The binder covers an exposed strand edge on a Streptomyces UTRA domain-containing protein, along with the largely hydrophobic patch beside it. It is a 91-residue minibinder whose third strand pairs with that edge while its second helix lies across the patch.

Target sequence: MNSRPEGGHRERQEVPAPGEVAALLGLHAEESVVVRRRIIQLDGEPCELTDTYYPPSIARGTRLAEKGKIPGGAVTLLAELGYVGARVREDVTAGMPSDEERDALRMGAVEPVLRLSRVTLDGEDKPIQVDVMVMPAHRQRLRYEIRIG

Starting binder: GKRRLTLPVKLRVTKQDDGSFDVKIEVDDKALEDFFAALDDAAKSDPEKAPDEELARAAFQMAIVSAVKLAKEYGADSLEANTTVSVEVDS

Co-folded model of the target and the binder:
């Protein structure tokens, strides 16, 4: 996985696909993918890494492959290009961060993360994007209520 | 190496008339039973380093929140997510 760029808002738009991403998108290992990376900040501290990967066949030559905000959002742009998500498959893993993730999130050595990998599939079950989201497991709290009975 | 304790879950998110979201969770009873039994076994084997129920619960919460956020992002009346919840353990 290429490291996330910091500062200056420069980012690489095409990178060799990480192994998991290549598998989920049905690409050969190290095949090129378009990536949009974000580090979410809360009070000046990183709290979430979010990487979105698109097949080059979909993204190359479009605003998905350009840095900067996408007016109307990426989902709308994909739909305008003819790519509409119909369902997702997700893996949500609780575990320890990679060294790269730990560094980017400025985490201590023993802090676990929640990692979500999502592949979005169109109506013909063809992958159109992969999202990878990573956050420290115990710096965020989800509160909910469940009715029993 | 590390191994994963896994639990397949299907989430079906439906937008309600009042703007809230209903989330239906479908999970196989045997898979659920096996998942928590394995989590408990791991905790007994290494109580200080083993994942616990709190971490598994956090992963479930993220799956639910993720599905709702996606339904909102798509502006969808309904969304189906086929999700695998995993907890890594040392092996």
């Amino acid at each position: 996985m290429n490291s996330r760029p910091e500062g200056g808002h420069r980012e690489r738009q095409e990178v060799p696909a990480p192994g998991e991403v290549a598998a989920l998108l049905g690409l050969h290992a190290e095949e090129s993918v378009v990536v949009r990376r974000r580090i979410i900040q809360l009070d000046g501290e990183p709290c979430e890494l979010t990487d979105t990967y698109y097949p080059p066949s979909i993204a190359r030559g479009t605003r998905l492959a350009e840095k900067g905000k996408i007016p109307g959002g990426a989902v709308t742009l994909l739909a305008e290009l003819g790519y509409v998500g119909a369902r997702v498959r997700e893996d949500v893993t609780a575990g320890m961060p990679s060294d790269e993730e730990r560094d980017a999130l400025r985490m201590g050595a023993v802090e676990p993360v929640l990692r979500l990998s999502r592949v979005t599939l169109d109506g013909e079950d063809k992958p159109i994007q992969v999202d990878v989201m990573v956050m420290p497991a115990h710096r965020q709290r989800l509160r909910y209520e469940i009715r029993i009975g | 190496g590390k191994r994963r304790l896994t639990l397949p879950v299907k989430l079906r998110v439906t937008k309600q008339d009042d703007g809230s979201f209903d989330v239906k969770i479908e999970v196989d009873d045997k898979a659920l039973e096996d998942f928590f039994a394995a989590l408990d076994d791991a905790a007994k084997s290494d109580p200080e380093k083993a994942p616990d129920e709190e971490l598994a619960r956090a992963a479930f919460q993220m799956a639910i929140v993720s599905a709702v956020k996606l339904a909102k992002e798509y502006g969808a009346d309904s969304l189906e997510a086929n999700t695998t919840v995993s907890v890594e353990v040392d092996s």

All structures and effects on binding here are computed estimates, not measurements. Each step edits the best design so far and is compared with it.

## Step 1: Positions 2, 59 and 66

How does predicted binding shift, if at all, with Lys2→Met, Ala59→Ile and Ser66→Lys? It hardly shifts, and the starting design stays. In the binder's helix, Ile59 packs against target Val92 and Ala94, while Lys66 trades serine's hydrogen bonds to target Glu90 and Arg118 for a salt bridge to target Glu48. Met2 makes no lasting contact. Gains and losses may cancel.

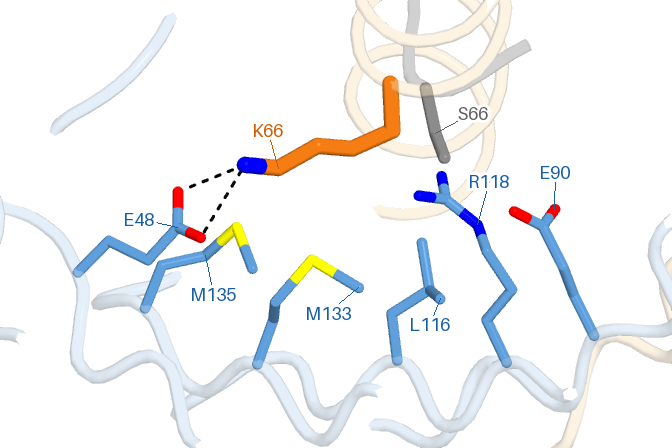
Ser66→Lys near Glu48, Glu90 and Arg118, with the old side chain gray, the new one orange and target residues blue. Dashes in these pictures mark polar contacts in a single prediction; the text goes by what most predictions agree on, which may be fewer bonds.

## Step 2: Position 70

Which way does Leu70→Val move predicted affinity? Upward, and the edit is kept. Leucine packs against target Val88 and Arg118, valine only against Arg118. The smaller side chain may let the helix settle more comfortably, though the contacts show no clear gain.

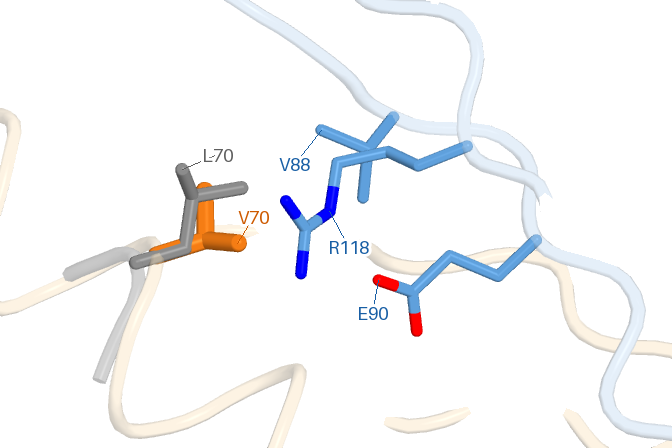
Leu70→Val with target Val88, Glu90 and Arg118.

## Step 3: Position 69

Weaker or stronger with Lys69→Asp? Stronger in the model, so it carries forward. Neither side chain at this helix position touches the target steadily, suggesting an indirect effect. Elsewhere, binder Asp22 gains a salt bridge to target Arg147, and binder Val70 picks up target Val88.

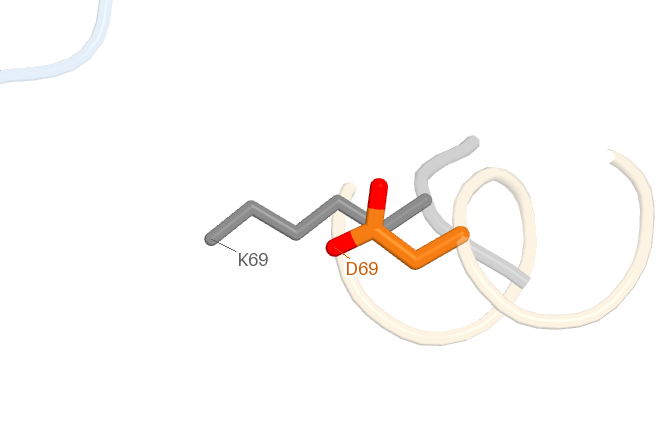
Lys69→Asp, with no target residue close enough to draw.

## Step 4: Positions 22, 58 and 79

Does binding shift with Asp22→Glu, Ala58→Gly and Leu79→Phe? Predicted binding falls sharply, and the edits are dropped. Glu22 loses the bridge to target Arg147, and Gly58 only grazes target Leu114, although Phe79 adds contact with target Arg87. Glycine may also loosen the helix, but no single edit can be blamed.

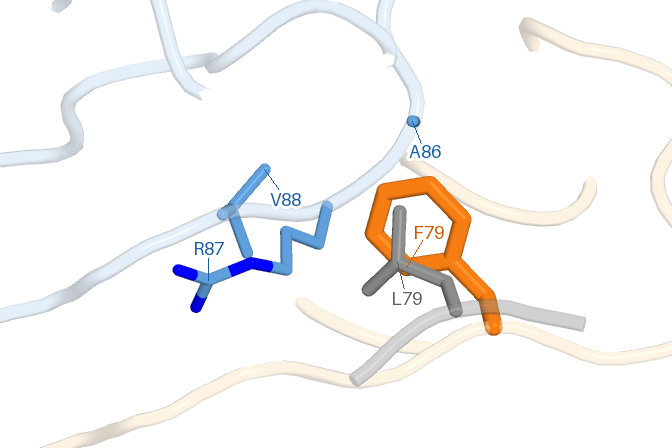
Leu79→Phe with target Ala86, Arg87 and Val88.

## Step 5: Position 81

In which direction does Ala81→Val take affinity? Downward, by prediction, so alanine stays. On the pairing strand, valine packs against target Val88 and Glu90, which alanine merely brushes. However, binder residues 22, 64 and 70 lose contacts, so the added bulk may nudge this design out of position.

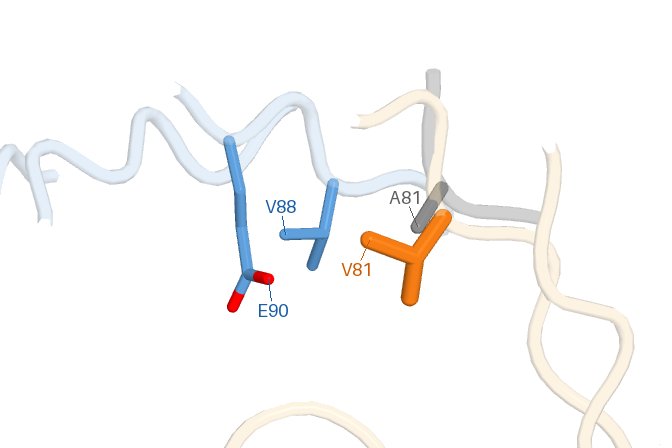
Ala81→Val with target Val88 and Glu90.

## Step 6: Positions 22, 55 and 88

Weaker or stronger with Asp22→Ser, Leu55→Gly and Glu88→Lys? Much weaker in the model, and none is kept. Ser22 gives up target Arg147, Gly55 loses leucine's packing on target Pro112, and Lys88 lacks the backbone hydrogen bond to target Ala94. Any of these losses could contribute.

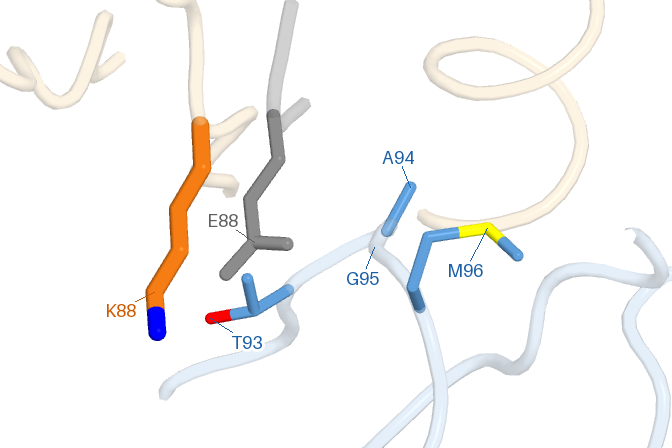
Glu88→Lys with target Thr93, Ala94, Gly95 and Met96.

## Step 7: Position 88

What shift, if any, comes with Glu88→Asp? Essentially none is predicted, and glutamate stays. The shorter acid loses target Thr93 but still pairs with target Ala94 and packs on Gly95. Binder Asp22's salt bridge also disappears, suggesting it is dispensable.

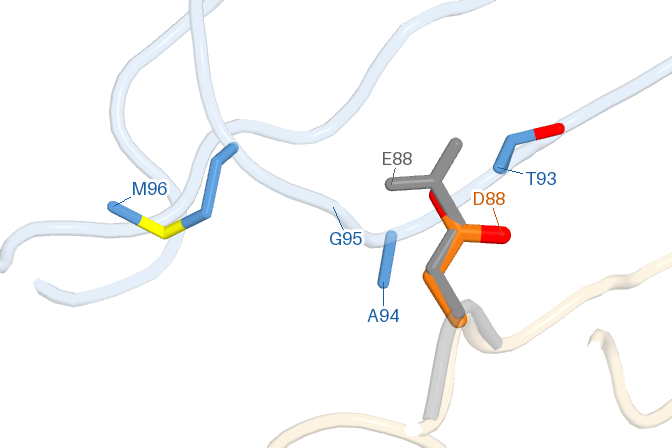
Glu88→Asp with target Thr93, Ala94, Gly95 and Met96.

## Step 8: Positions 2, 74 and 81

Which way do Lys2→Gln, Tyr74→Glu and Ala81→Leu push affinity? Steeply downward in the prediction, and they are discarded. The model cannot place this binder reliably, so its new contacts are unknown. Tyr74's ring normally rests against target Val75, Gly85 and Ile128, among others. A charge plausibly suits that spot poorly, though Leu81 could also crowd the strand.

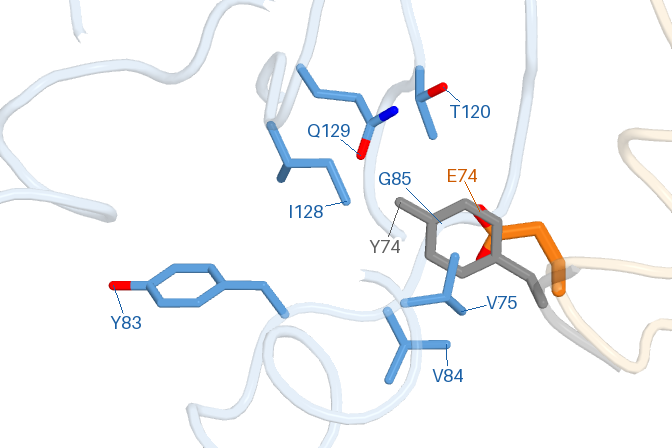
Tyr74→Glu with target residues including Val75, Gly85 and Ile128.

## Step 9: Position 66

Weaker or stronger with Ser66→Arg? Far weaker, the model predicts, so serine stays. Arginine reaches target Glu48, Leu116 and Met135 but loses serine's hydrogen bond to target Glu90. Lysine makes a similar trade in step 1 without a net penalty, so arginine's bulkier tip may be the difficulty, unless lysine's companion edits compensate.

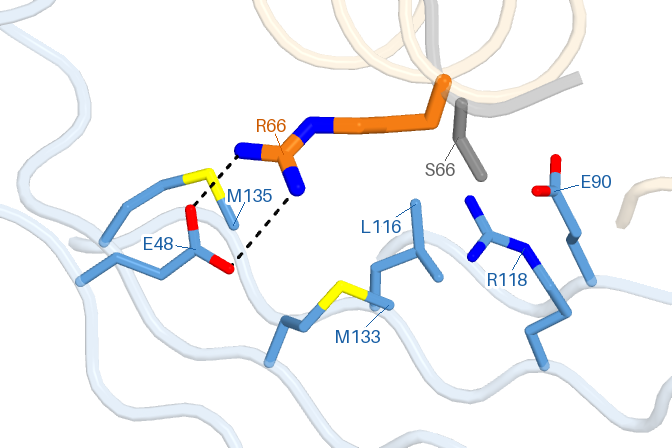
Ser66→Arg with target residues including Glu48, Glu90 and Arg118.

## Step 10: Position 63

How does binding respond to Ala63→Pro? It is predicted to drop sharply, and alanine remains. Proline packs on target Val92, which alanine only skims, but it cannot donate a backbone hydrogen bond within the helix. Distortion is a likely cause, consistent with binder Ala58 losing target Leu114.

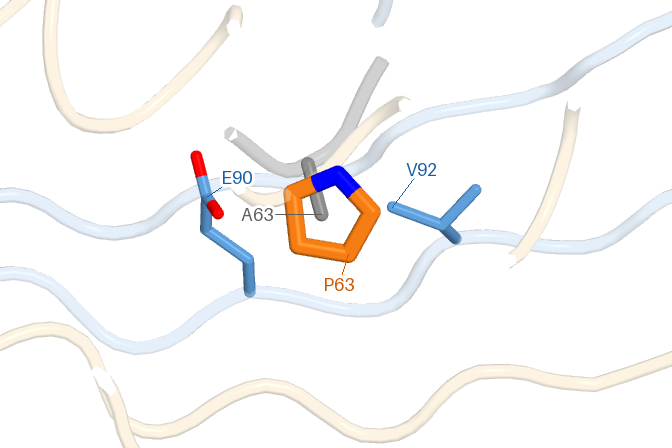
Ala63→Pro with target Glu90 and Val92.

## Step 11: Positions 61, 81 and 82

In which direction do Gln61→Glu, Ala81→Val and Asn82→Pro move affinity? Upward, by prediction, and all three carry forward. Glu61 grazes target Arg141 instead of Tyr144, and Val81 packs on target Val88 and Glu90. Pro82 loses the backbone bond to target Val88, keeps the one to Glu90 and packs on Arg89. Proline may stiffen the strand in a shape that accommodates valine, which is unfavorable alone, but the credit cannot be divided.

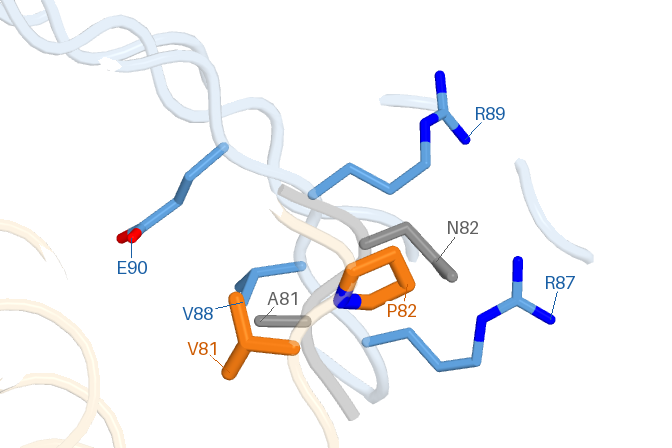
Asn82→Pro and Ala81→Val with target Arg87, Val88, Arg89 and Glu90.

## Step 12: Position 51

Weaker or stronger with Pro51→Gln? Neither, in the model, and proline stays. This loop position has no stable target contact before or after, which probably explains its tolerance.

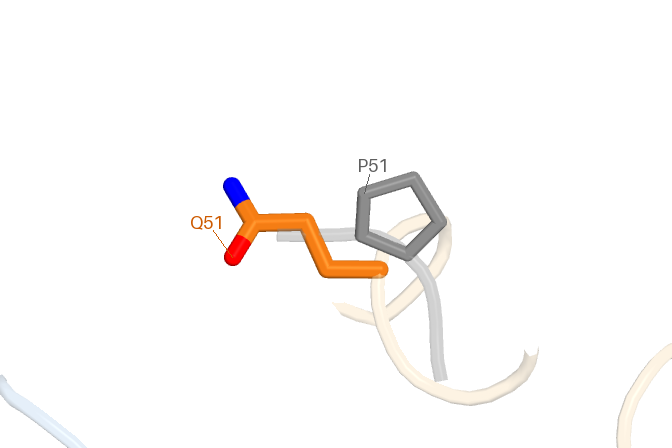
Pro51→Gln, with no target residue near enough to show.

## Step 13: Positions 58, 70 and 86

Is there a shift with Ala58→Ile, Val70→Tyr and Ser86→Gln? A large downward one is predicted, and the edits are dropped. Ile58 adds target Ala137, while Tyr70 and Gln86 keep their predecessors' partners. Binder Tyr74 loses target Gly85. The contacts explain little, though three larger side chains may crowd the interface.

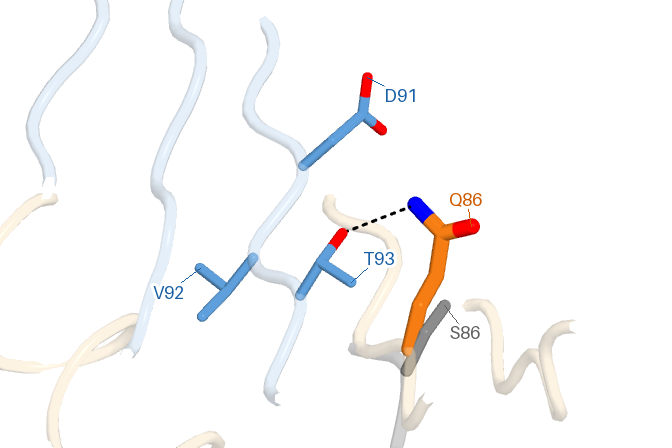
Ser86→Gln with target Asp91, Val92 and Thr93.

## Step 14: Positions 61, 83 and 85

Where do Glu61→Gln, Thr83→Tyr and Val85→His send affinity? Far downward in the prediction, with no dependable binding arrangement, so none is kept. Gln61 restores a residue tolerated earlier. Suspicion therefore falls on the rings replacing Thr83, which packs on target Glu90, and Val85, which brushes target Val92. They may obstruct strand pairing.

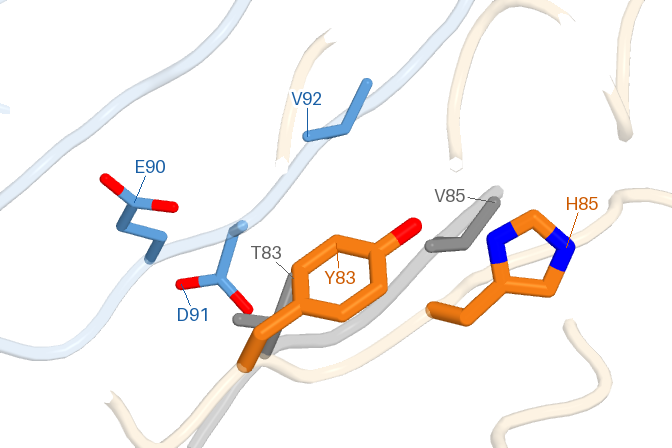
Thr83→Tyr and Val85→His with target Glu90, Asp91 and Val92.

## Step 15: Positions 61, 65 and 81

Weaker or stronger with Glu61→Ser, Val65→Glu and Val81→Met? Neither is predicted, and the best design so far stands. Ser61 and Glu65 hydrogen-bond to target Gln140, and Glu65 forms a salt bridge with target Arg143 while still touching Tyr144. Met81 keeps valine's partners. The new polar bonds may only repay the cost of displacing water.

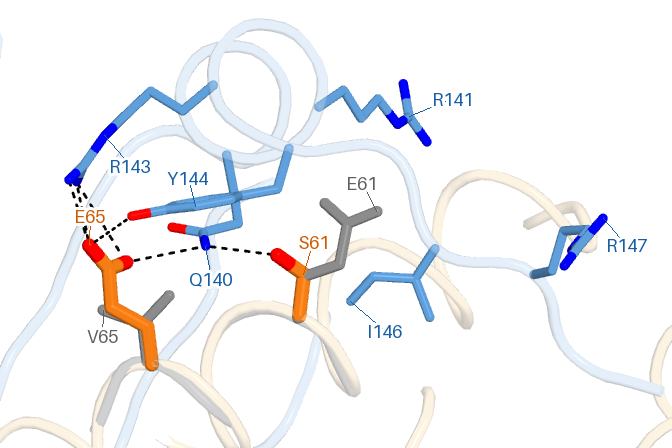
Val65→Glu and Glu61→Ser with target residues including Gln140, Arg143 and Tyr144.

## Step 16: Position 88

Does Glu88→Asp shift binding in this newer background? Predicted binding again holds level, and glutamate stays. Aspartate loses a hydrogen bond to the backbone of target Met96 but preserves pairing with target Ala94, which may matter more.

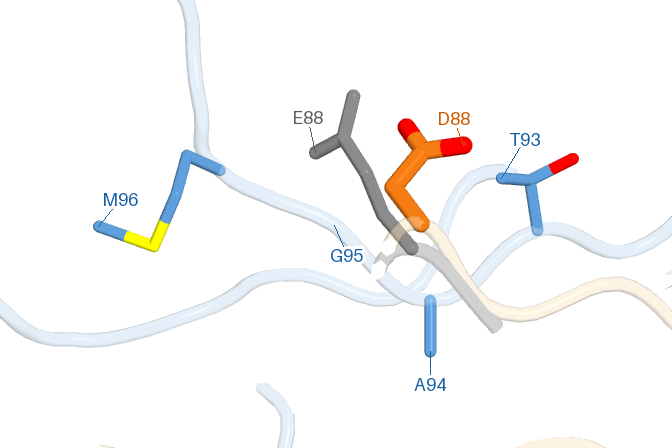
Glu88→Asp with target Thr93, Ala94, Gly95 and Met96.

## What this target wants

The best design overall comes from step 11 and carries Gln61→Glu, Lys69→Asp, Leu70→Val, Ala81→Val and Asn82→Pro. It is predicted to bind far better than the start, with a confidently modelled interface.

Final binder: GKRRLTLPVKLRVTKQDDGSFDVKIEVDDKALEDFFAALDDAAKSDPEKAPDEELARAAFEMAIVSAVDVAKEYGADSLEVPTTVSVEVDS

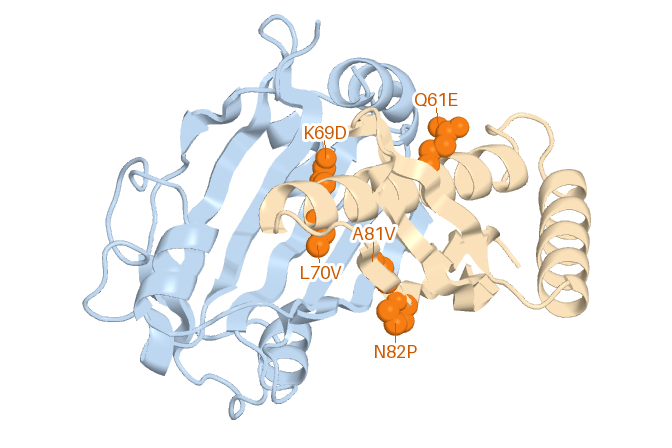
The final complex, with the target pale blue, the binder pale orange and changed side chains as orange spheres.

The predictions favor a strand whose positions 82, 84, 86 and 88 pair with the backbone of target Glu90, Val92 and Ala94. Either acid serves at binder position 88, and Val81 is favored in company with Pro82 and Glu61.

On the binder's helix, they favor keeping hydrophobic Leu55, Ala58 and Met62 over target Pro112, Leu114, Leu116 and Met135. Small, polar Ser66 suits target Glu90 and Arg118, valine outperforms leucine at 70, and aromatic Tyr74 covers target Val75 and Gly85. Aspartate is preferred to lysine at 69 despite making no steady contact.

The predictions disfavor proline at 63 and arginine at 66. Less certainly, because these edits come in groups, they also disfavor glycine at 55 or 58, an acid at 74, and rings at 70, 83 or 85. Extra contacts alone do not reliably improve predicted binding.